The target is a DUF2795 domain-containing protein.

Target sequence: MAARPPQNDTSEPDSIEFGIAALADDVDTADIDYPADATEITRALDDVSVPIDAAGNTVAISDALAAAPKDRFDSRRDLLETLHPVFEEFRAKASKSLMGRLRSLVPF

Starting antibody Fv, numbered sequentially along each chain: VH: EVQLVESGGGLVQPGGSLRLSCAASGFTIDDYYMHWVRQAPGKGLEWVAKIYPYSDSTYYADSVKGRFTISADTSKNTAYLQMNSLRAEDTAVYYCSRSLGGSSTSGSAYWGQGTLVTVSS VL: DIQMTQSPSSLSASVGDRVTITCRASQDIDNHLAWYQQKPGKAPKLLIYSTFMDASGVPSRFSGSRSGTDFTLTISSLQPEDFATYYCQQLYSKGPSTFGQGTKVEIK

Co-folded model of the target and the binder:
């Protein structure tokens, strides 16, 4: 048996992807007509919740788009590159929340 | 510039009816969730209803279900709250608000000034 | 029907104090929680959305955090303009939304 999943493309891998890696398949399946604005993208993706870390945190695509510096996108690449730092900011803030919780427990 | 302007508040007797309007400018309301939120004098915020005008999806708090109807007229870019069978406990300032993005899970980024509804004999 | 239990109902603090306000959800709501500030006679102002994310123009002293169904708003160094009432709101799924009861913050 190979160390990786079977080459059959009918099975979904069990791996967890985060941020733009997790979003990329949904974006490709949605077949978005570019240029597209944030509302068109949200509707095309059915406002999918994107996993952003291994702790189980997710963010809805509409919330990620609202945090982006622009609301129109010329391509798949433009969309994913624009959203990457948004997902990284969310991940950083979620991680900071965990560190704050751990610090509050320690001084006992 | 995004603006929301509520109107239609006033004094009404118990059992009466009133229709609130929320005129929106600077965006197209069918792209967002539009909410009504009320605040009784000296009390906290109470969510009342929301609509997604693109799909005409509506949701209500249990306290108003069956008595209030939220609607939207996209040609006028205006949301409405039809309030029937009004009770004294419906006395509040009624705010219209718009979601941050096109999601039902977004907080309300934009608010109107509020319109006062008083239900009293 | 999701209940939001907010605490404390009021507090008094000095300028420069760290202030924490907590909301507990009656069930899992993912990260679909917003925090608002309301000053007397004014409409609410969005501070935090998606548990962690700062709304536009919100000072960095405001932050959101989460542990399970417990959500916290922290003001790291209270300022005189932070006298207000604070509310959480759950926006889980497409169903009805609810607010917490509010926390009045008084500056001494």
């Amino acid at each position: 048996m190979a160390a990786r999943p079977p080459q059959n493309d009918t099975s979904e891998p069990d791996s967890i992807e985060f941020g733009i890696a997790a979003l990329a398949d949904d974006v490709d399946t949605a077949d978005i007509d570019y240029p597209a604005d944030a509302t068109e993208i949200t509707r095309a993706l059915d406002d999918v919740s994107v996993p952003i870390d291994a702790a189980g945190n997710t963010v809805a695509i509409s919330d990620a788009l609202a945090a982006a510096p622009k609301d129109r996108f010329d391509s798949r690449r433009d969309l994913l590159e624009t959203l990457h730092p948004v997902f990284e900011e969310f991940r950083a803030k979620a991680s900071k929340s965990l560190m704050g919780r751990l610090r509050s427990l320690v001084p006992f | 510039e995004v603006q929301l302007v509520e109107s239609g508040g006033g004094l009404v007797q118990p059992g009466g009816s009133l229709r609130l309007s929320c005129a929106a400018s600077g965006f197209t309301i069918d792209d967002y969730y539009m909410h009504w939120v009320r605040q009784a004098p000296g009390k906290g915020l109470e969510w009342v209803a929301k609509i997604y005008p693109y799909s005409d999806s509506t949701y209500y708090a249990d306290s108003v279900k069956g008595r209030f109807t939220i609607s939207a007229d996209t040609s006028k870019n205006t949301a409405y709250l039809q309030m029937n069978s009004l009770r004294a406990e419906d006395t509040a300032v009624y705010y219209c608000s718009r979601s941050l993005g096109g999601s039902s899970t977004s907080g309300s980024a934009y608010w109107g000034q509020g319109t006062l509804v008083t239900v009293s004999s | 029907d999701i209940q939001m239990t907010q605490s404390p109902s009021s507090l008094s603090a000095s300028v420069g104090d760290r202030v924490t306000i907590t909301c507990r959800a009656s069930q899992d709501i993912d990260n679909h929680l917003a925090w608002y500030q309301q000053k007397p006679g004014k409409a609410p102002k969005l501070l935090i959305y998606s548990t962690f994310m700062d709304a536009s123009g919100v000072p960095s002293r405001f932050s959101g955090s989460r542990s399970g169904t417990d959500f916290t708003l922290t003001i790291s160094s209270l300022q005189p303009e932070d006298f207000a009432t604070y509310y959480c709101q759950q926006l889980y799924s497409k169903g009805p939304s609810t607010f917490g009861q509010g926390t009045k913050v008084e500056i001494k």

All structures and binding effects described here are computed, not measured.

## Design 1: light F52I

Light F52, in CDR-L2, rests against K93, A94 and S97 on a target helix. Weaker or stronger: the binder with light F52I?

Result: Much weaker, by prediction. No reliable binding arrangement emerges. A smaller, branched isoleucine probably cannot cover the helix as the flat ring does.

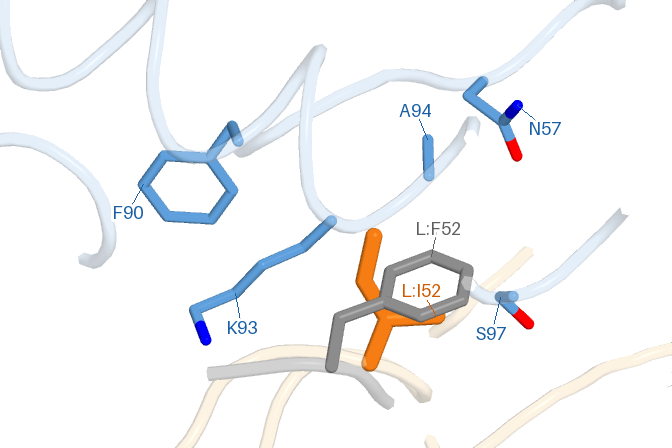
Light F52I near target F90, K93, A94 and S97, with the old side chain gray, the new one orange and target residues blue. These views use one predicted model apiece and draw its polar contacts as dashes; the description keeps to bonds found in a majority of the models.

## Design 2: light H32R

Light H32, in CDR-L1, makes no lasting contact with the target. Say we engineer light H32R into the binder. Gain, loss, or no real change?

Result: A predicted gain, and the mutation enters the working design. Arginine forms a salt bridge with target D47 and a hydrogen bond with target S49. Its reach and charge appear to outweigh the loss of a backbone hydrogen bond between heavy D30 and target R43.

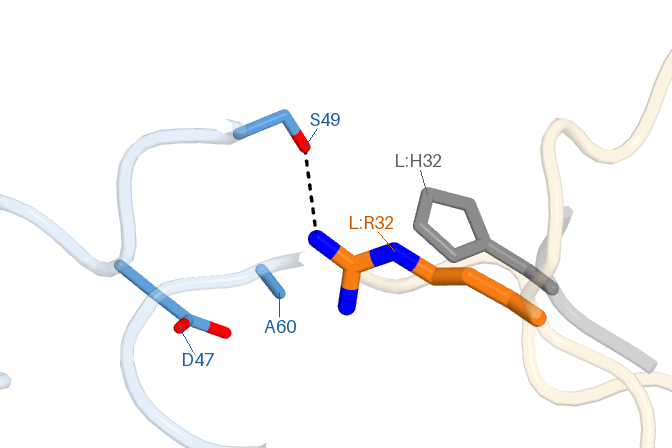
Light H32R beside target D47, S49 and A60.

## Design 3: light S97T

Light S97, in CDR-L3, has no regular partner on the target. Is the light S97T variant a stronger binder than the working design?

Result: No, it is predicted to be weaker. Threonine finds no partner either, so the contacts do not explain the loss.

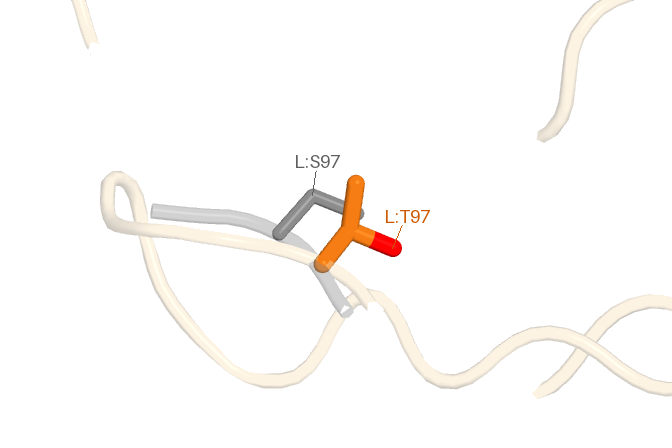
Light S97T, with no target residue near enough to show.

## Design 4: light N31R

Light N31, in CDR-L1, hydrogen-bonds to target N57 and to the backbone of target T58. Weaker or stronger: the binder with light N31R?

Result: Predicted binding is far weaker, and the complex cannot be modelled with confidence. Bonding to a strand's backbone requires precise spacing, which likely suits a short amide better than a long arginine.

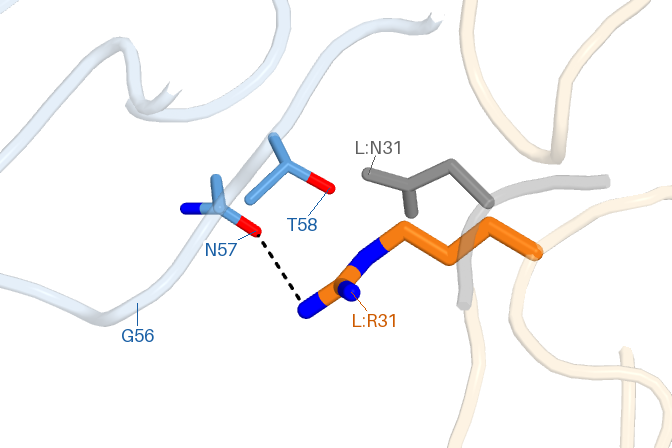
Light N31R beside target G56, N57 and T58.

## Design 5: light F52L

The ring of light F52 spans target K93, A94 and S97. Say we introduce light F52L. Gain, loss, or no real change?

Result: A computed loss. Leucine reaches only target A94. Light N31 also loses its bond to target N57, and light S50 and S65 lose their packing against target F90 and S97, respectively. Together with isoleucine, this suggests that hydrophobicity cannot replace the ring's breadth.

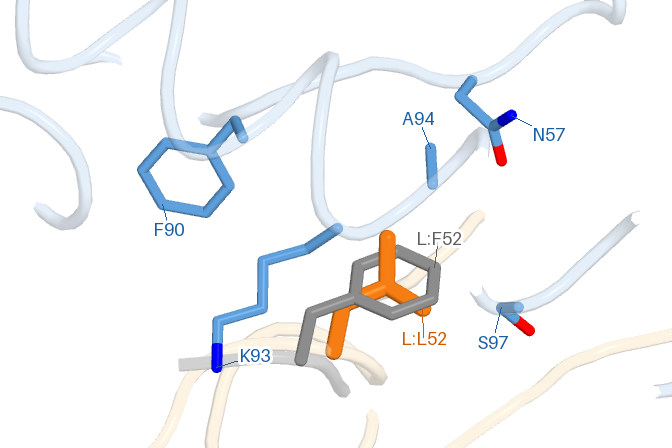
Light F52L among target N57, F90, K93, A94 and S97.

## Design 6: light D54Y

Light D54, in CDR-L2, forms a salt bridge with target K93. Does light D54Y make a stronger binder than the working design?

Result: No, it is expected to be much weaker, with no dependable placement on the target. Tyrosine removes a charge and adds bulk, and either could be responsible.

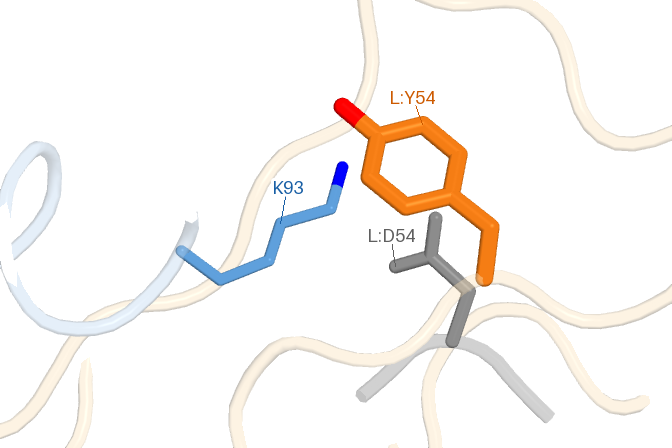
Light D54Y beside target K93.

## Design 7: heavy S103G

In the working design, heavy S103 of CDR-H3 lies against target T42. Weaker or stronger: the binder with heavy S103G?

Result: Stronger in the prediction, so it joins light H32R in the working design. Glycine only grazes target T39, T42 and D47. Light N31 replaces light S50 against target F90, and light Y49 gains contact with target A66. Removing the side chain may let the loop relax and the antibody settle more comfortably.

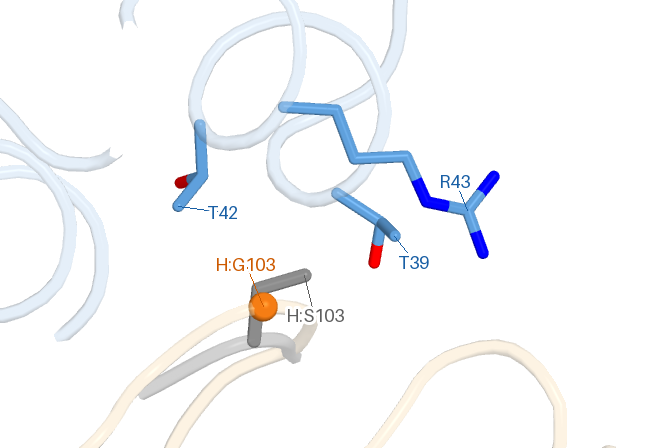
Heavy S103G near target T39, T42 and R43.

## Design 8: light M53L

Light M53, in CDR-L2, leans on target E89 and F90. Suppose we make light M53L. Gain, loss, or no real change?

Result: No real change is predicted, and methionine stays. Leucine gives up target E89 but keeps F90, suggesting that the hydrophobic contact matters more.

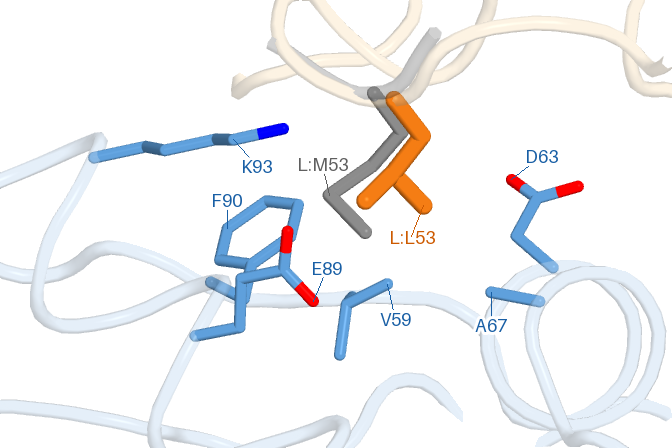
Light M53L near target A67, E89, F90 and K93.

## Design 9: heavy G103F

Heavy G103 just brushes target T39, T42 and D47. Is the heavy G103F variant a stronger binder than the working design?

Result: No, modelled binding is far weaker, and no convincing complex forms. There is probably too little room here for a ring, or the loop needs glycine's flexibility.

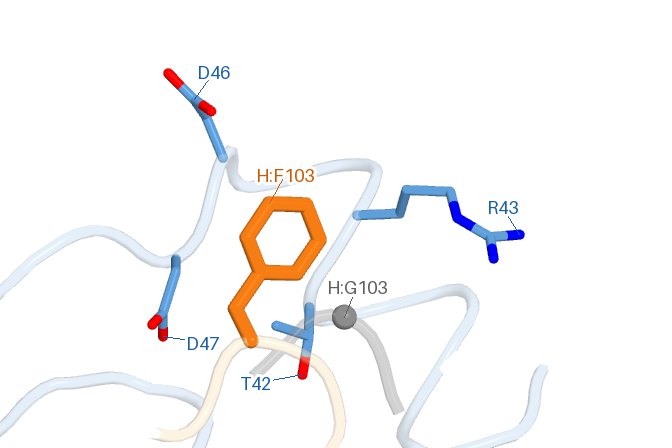
Heavy G103F near target T42, R43, D46 and D47.

## Design 10: heavy G103T

Lacking a side chain, heavy G103 makes only glancing contact with target T39, T42 and D47. Weaker or stronger: the binder with heavy G103T?

Result: Much weaker, as computed. Threonine packs against target T42 and S62 and bonds to the latter, while heavy T105 gains bonds to target S62 and D63. However, heavy D31 loses target T39 and R43, and light N31 loses its bond to target N57. Since glycine also outdoes serine and phenylalanine, a side chain here seems to compromise the wider fit.

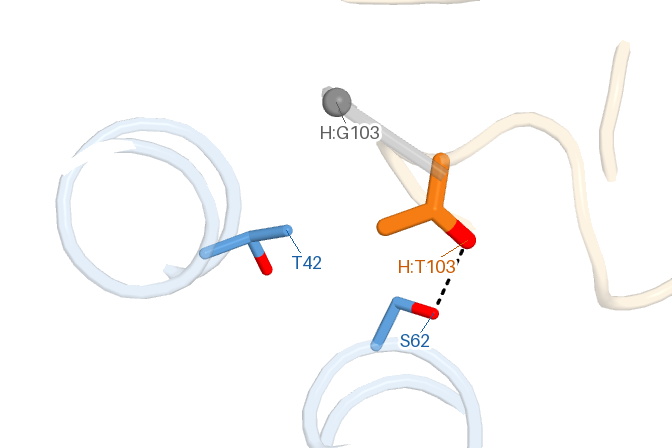
Heavy G103T beside target T42 and S62.

## Design 11: light L91Y

Light L91, in CDR-L3, does not consistently touch the target. Say we engineer in light L91Y. Gain, loss, or no real change?

Result: A gain is predicted, and the working design adopts it. Tyrosine hydrogen-bonds to target D63, probably because it supplies the reach and hydroxyl that leucine lacks. Light R32 regains its bond to target S49 and packs against target A60. The salt bridge from light D54 to target K93 disappears, so losing it may not be what hurt light D54Y.

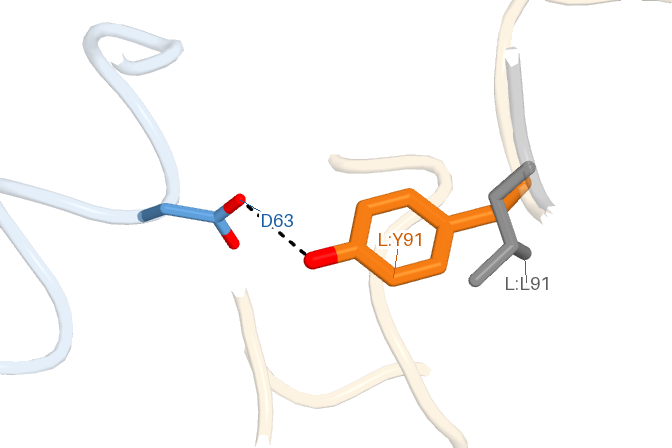
Light L91Y beside target D63.

## Design 12: heavy Y52R

Heavy Y52, in CDR-H2, hydrogen-bonds to target R43. Does the heavy Y52R variant bind more strongly than the working design?

Result: No, the prediction is weaker binding. The new arginine hardly meets target R43, plausibly because like charges repel. Heavy S106 also loses its bond to target D63, and restored light-chain salt bridges to target D47 and K93 do not compensate.

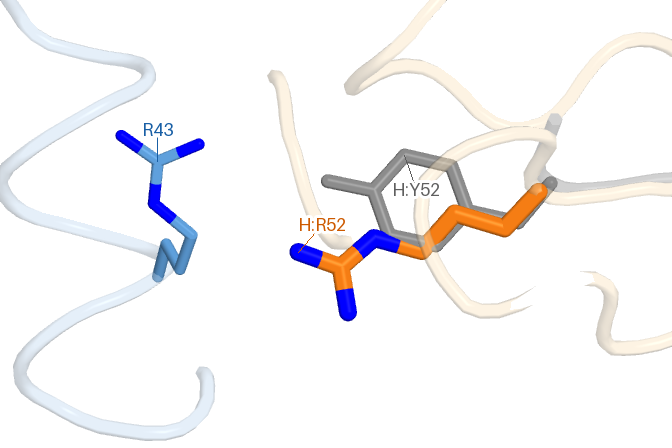
Heavy Y52R beside target R43.

## Design 13: light R32Y

Light R32 now bonds to target S49 and lies against target A60. Weaker or stronger: the binder with light R32Y?

Result: Weaker, by prediction. Tyrosine keeps both contacts, and light D54 recovers its salt bridge to target K93, so the contacts leave the loss unexplained. Arginine may beat both tyrosine and histidine because its positive charge suits the nearby target D47 and D63.

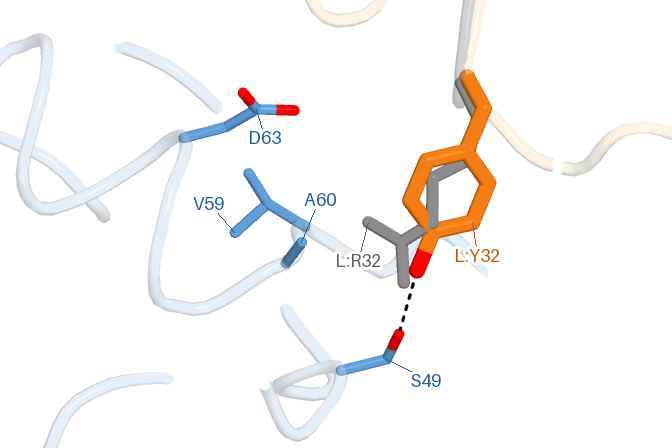
Light R32Y near target S49, V59, A60 and D63.

## Design 14: light F52D

Light F52 covers target K93, A94 and S97, and its backbone bonds to that lysine. Suppose we introduce light F52D. Gain, loss, or no real change?

Result: A large predicted loss, with no trustworthy bound structure. Although aspartate could in principle pair with lysine, it presumably shares the shortcoming of isoleucine and leucine: it has no broad aromatic face.

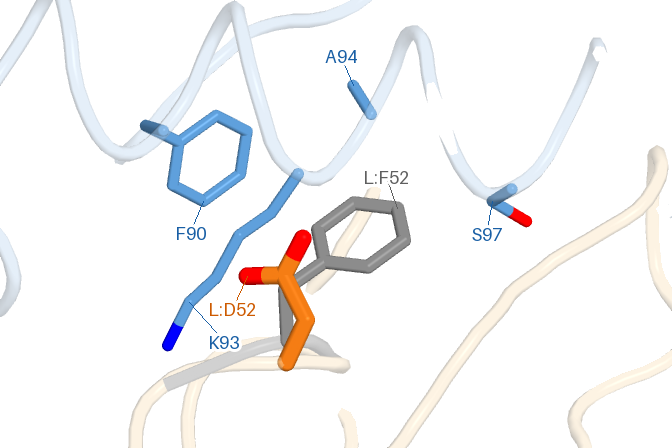
Light F52D, overlaid on the working design's pose, near target F90, K93, A94 and S97.

## Design 15: light M53E

Light M53 sits against target E89 and F90. Is the light M53E variant a stronger binder than the working design?

Result: No, it is computed to be weaker. Glutamate contacts target A67 and F90 and forms a salt bridge with target K93. Given that leucine is tolerated, the likely cost is placing a negative charge in a partly nonpolar site near target E89.

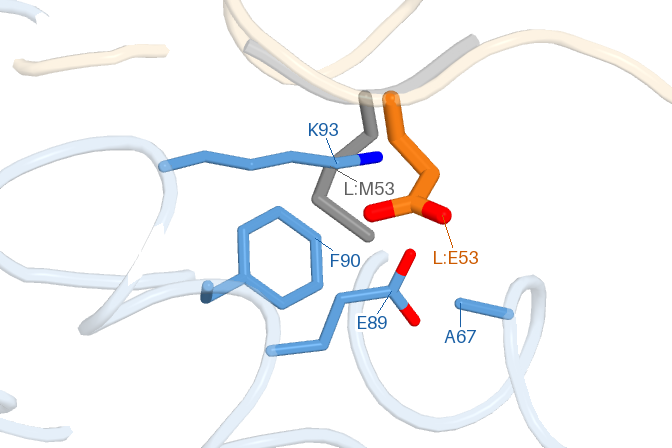
Light M53E among target A67, E89, F90 and K93.

## Design 16: heavy S106Y

Heavy S106, in CDR-H3, hydrogen-bonds to target D63. Weaker or stronger: the binder with heavy S106Y?

Result: Far weaker, as modelled. Tyrosine drops that bond and merely skims target D47 and S62. Light R32 gains bonds to target D47, but heavy D31 loses target T39 and R43, and light N31 loses its bond to target N57. These losses echo heavy G103T, suggesting that bulk in this loop shifts both chains.

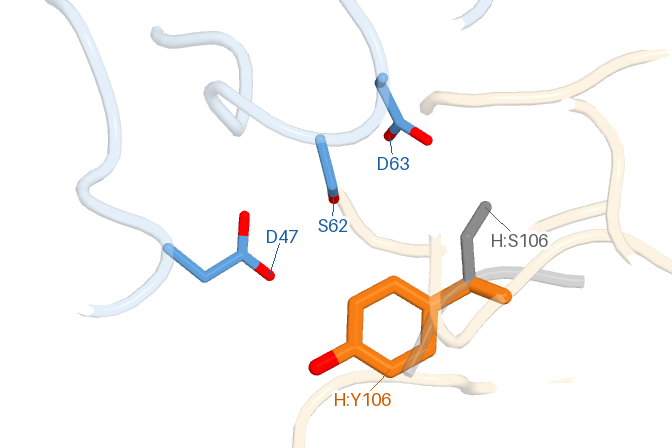
Heavy S106Y near target D47, S62 and D63.

## Design 17: heavy D30H

Heavy D30, in CDR-H1, currently forms a salt bridge with target R43. Say we make heavy D30H. Gain, loss, or no real change?

Result: No real change in predicted binding, so aspartate stays. Histidine scarcely reaches target R43, whose other partners may make this bridge dispensable.

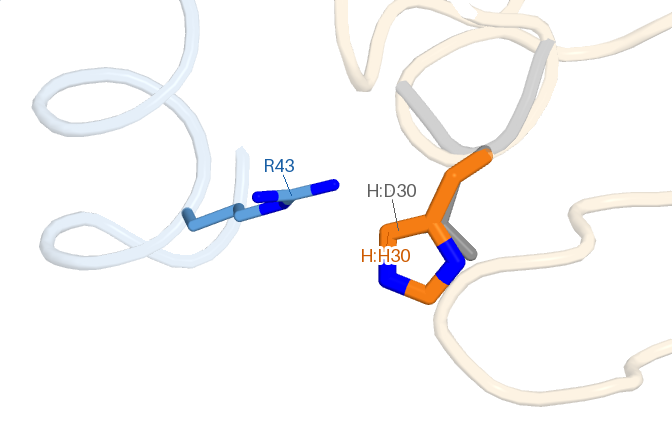
Heavy D30H beside target R43.

## What the predictions favor

The best design combines heavy S103G with light H32R/L91Y. It is predicted to bind far better than the starting antibody, with a confidently modelled interface.

Final sequence: VH: EVQLVESGGGLVQPGGSLRLSCAASGFTIDDYYMHWVRQAPGKGLEWVAKIYPYSDSTYYADSVKGRFTISADTSKNTAYLQMNSLRAEDTAVYYCSRSLGGGSTSGSAYWGQGTLVTVSS VL: DIQMTQSPSSLSASVGDRVTITCRASQDIDNRLAWYQQKPGKAPKLLIYSTFMDASGVPSRFSGSRSGTDFTLTISSLQPEDFATYYCQQYYSKGPSTFGQGTKVEIK

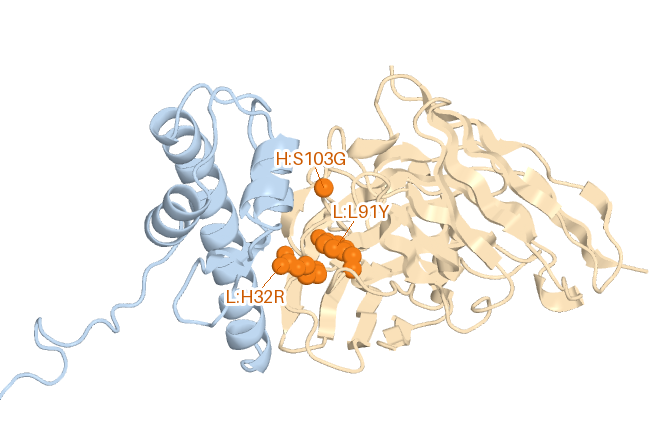
The final complex, with the target pale blue, the binder pale orange and the mutations heavy S103G and light H32R/L91Y as orange spheres.

On the light chain, the predictions favor phenylalanine at 52 against the target helix bearing K93, A94 and S97, and a nonpolar methionine or leucine at 53 against target F90. They prefer asparagine at light 31 for target N57 and T58, arginine at light 32 near target D47 and S49, and tyrosine at light 91 to reach target D63.

On the heavy chain, they favor small CDR-H3 residues: glycine at 103, and serine at 106 bonding to target D63. Heavy D31, Y52 and Y54 surround target R43 with negative charge and aromatic rings, while heavy D30 appears more replaceable.

The predictions discourage bulk at heavy 103 and 106, arginine at light 31 or heavy 52, acidic residues at light 52 or 53, tyrosine at light 32 or 54, and threonine at light 97. An added hydrogen bond or salt bridge appears to help only when the side chain also suits its surroundings.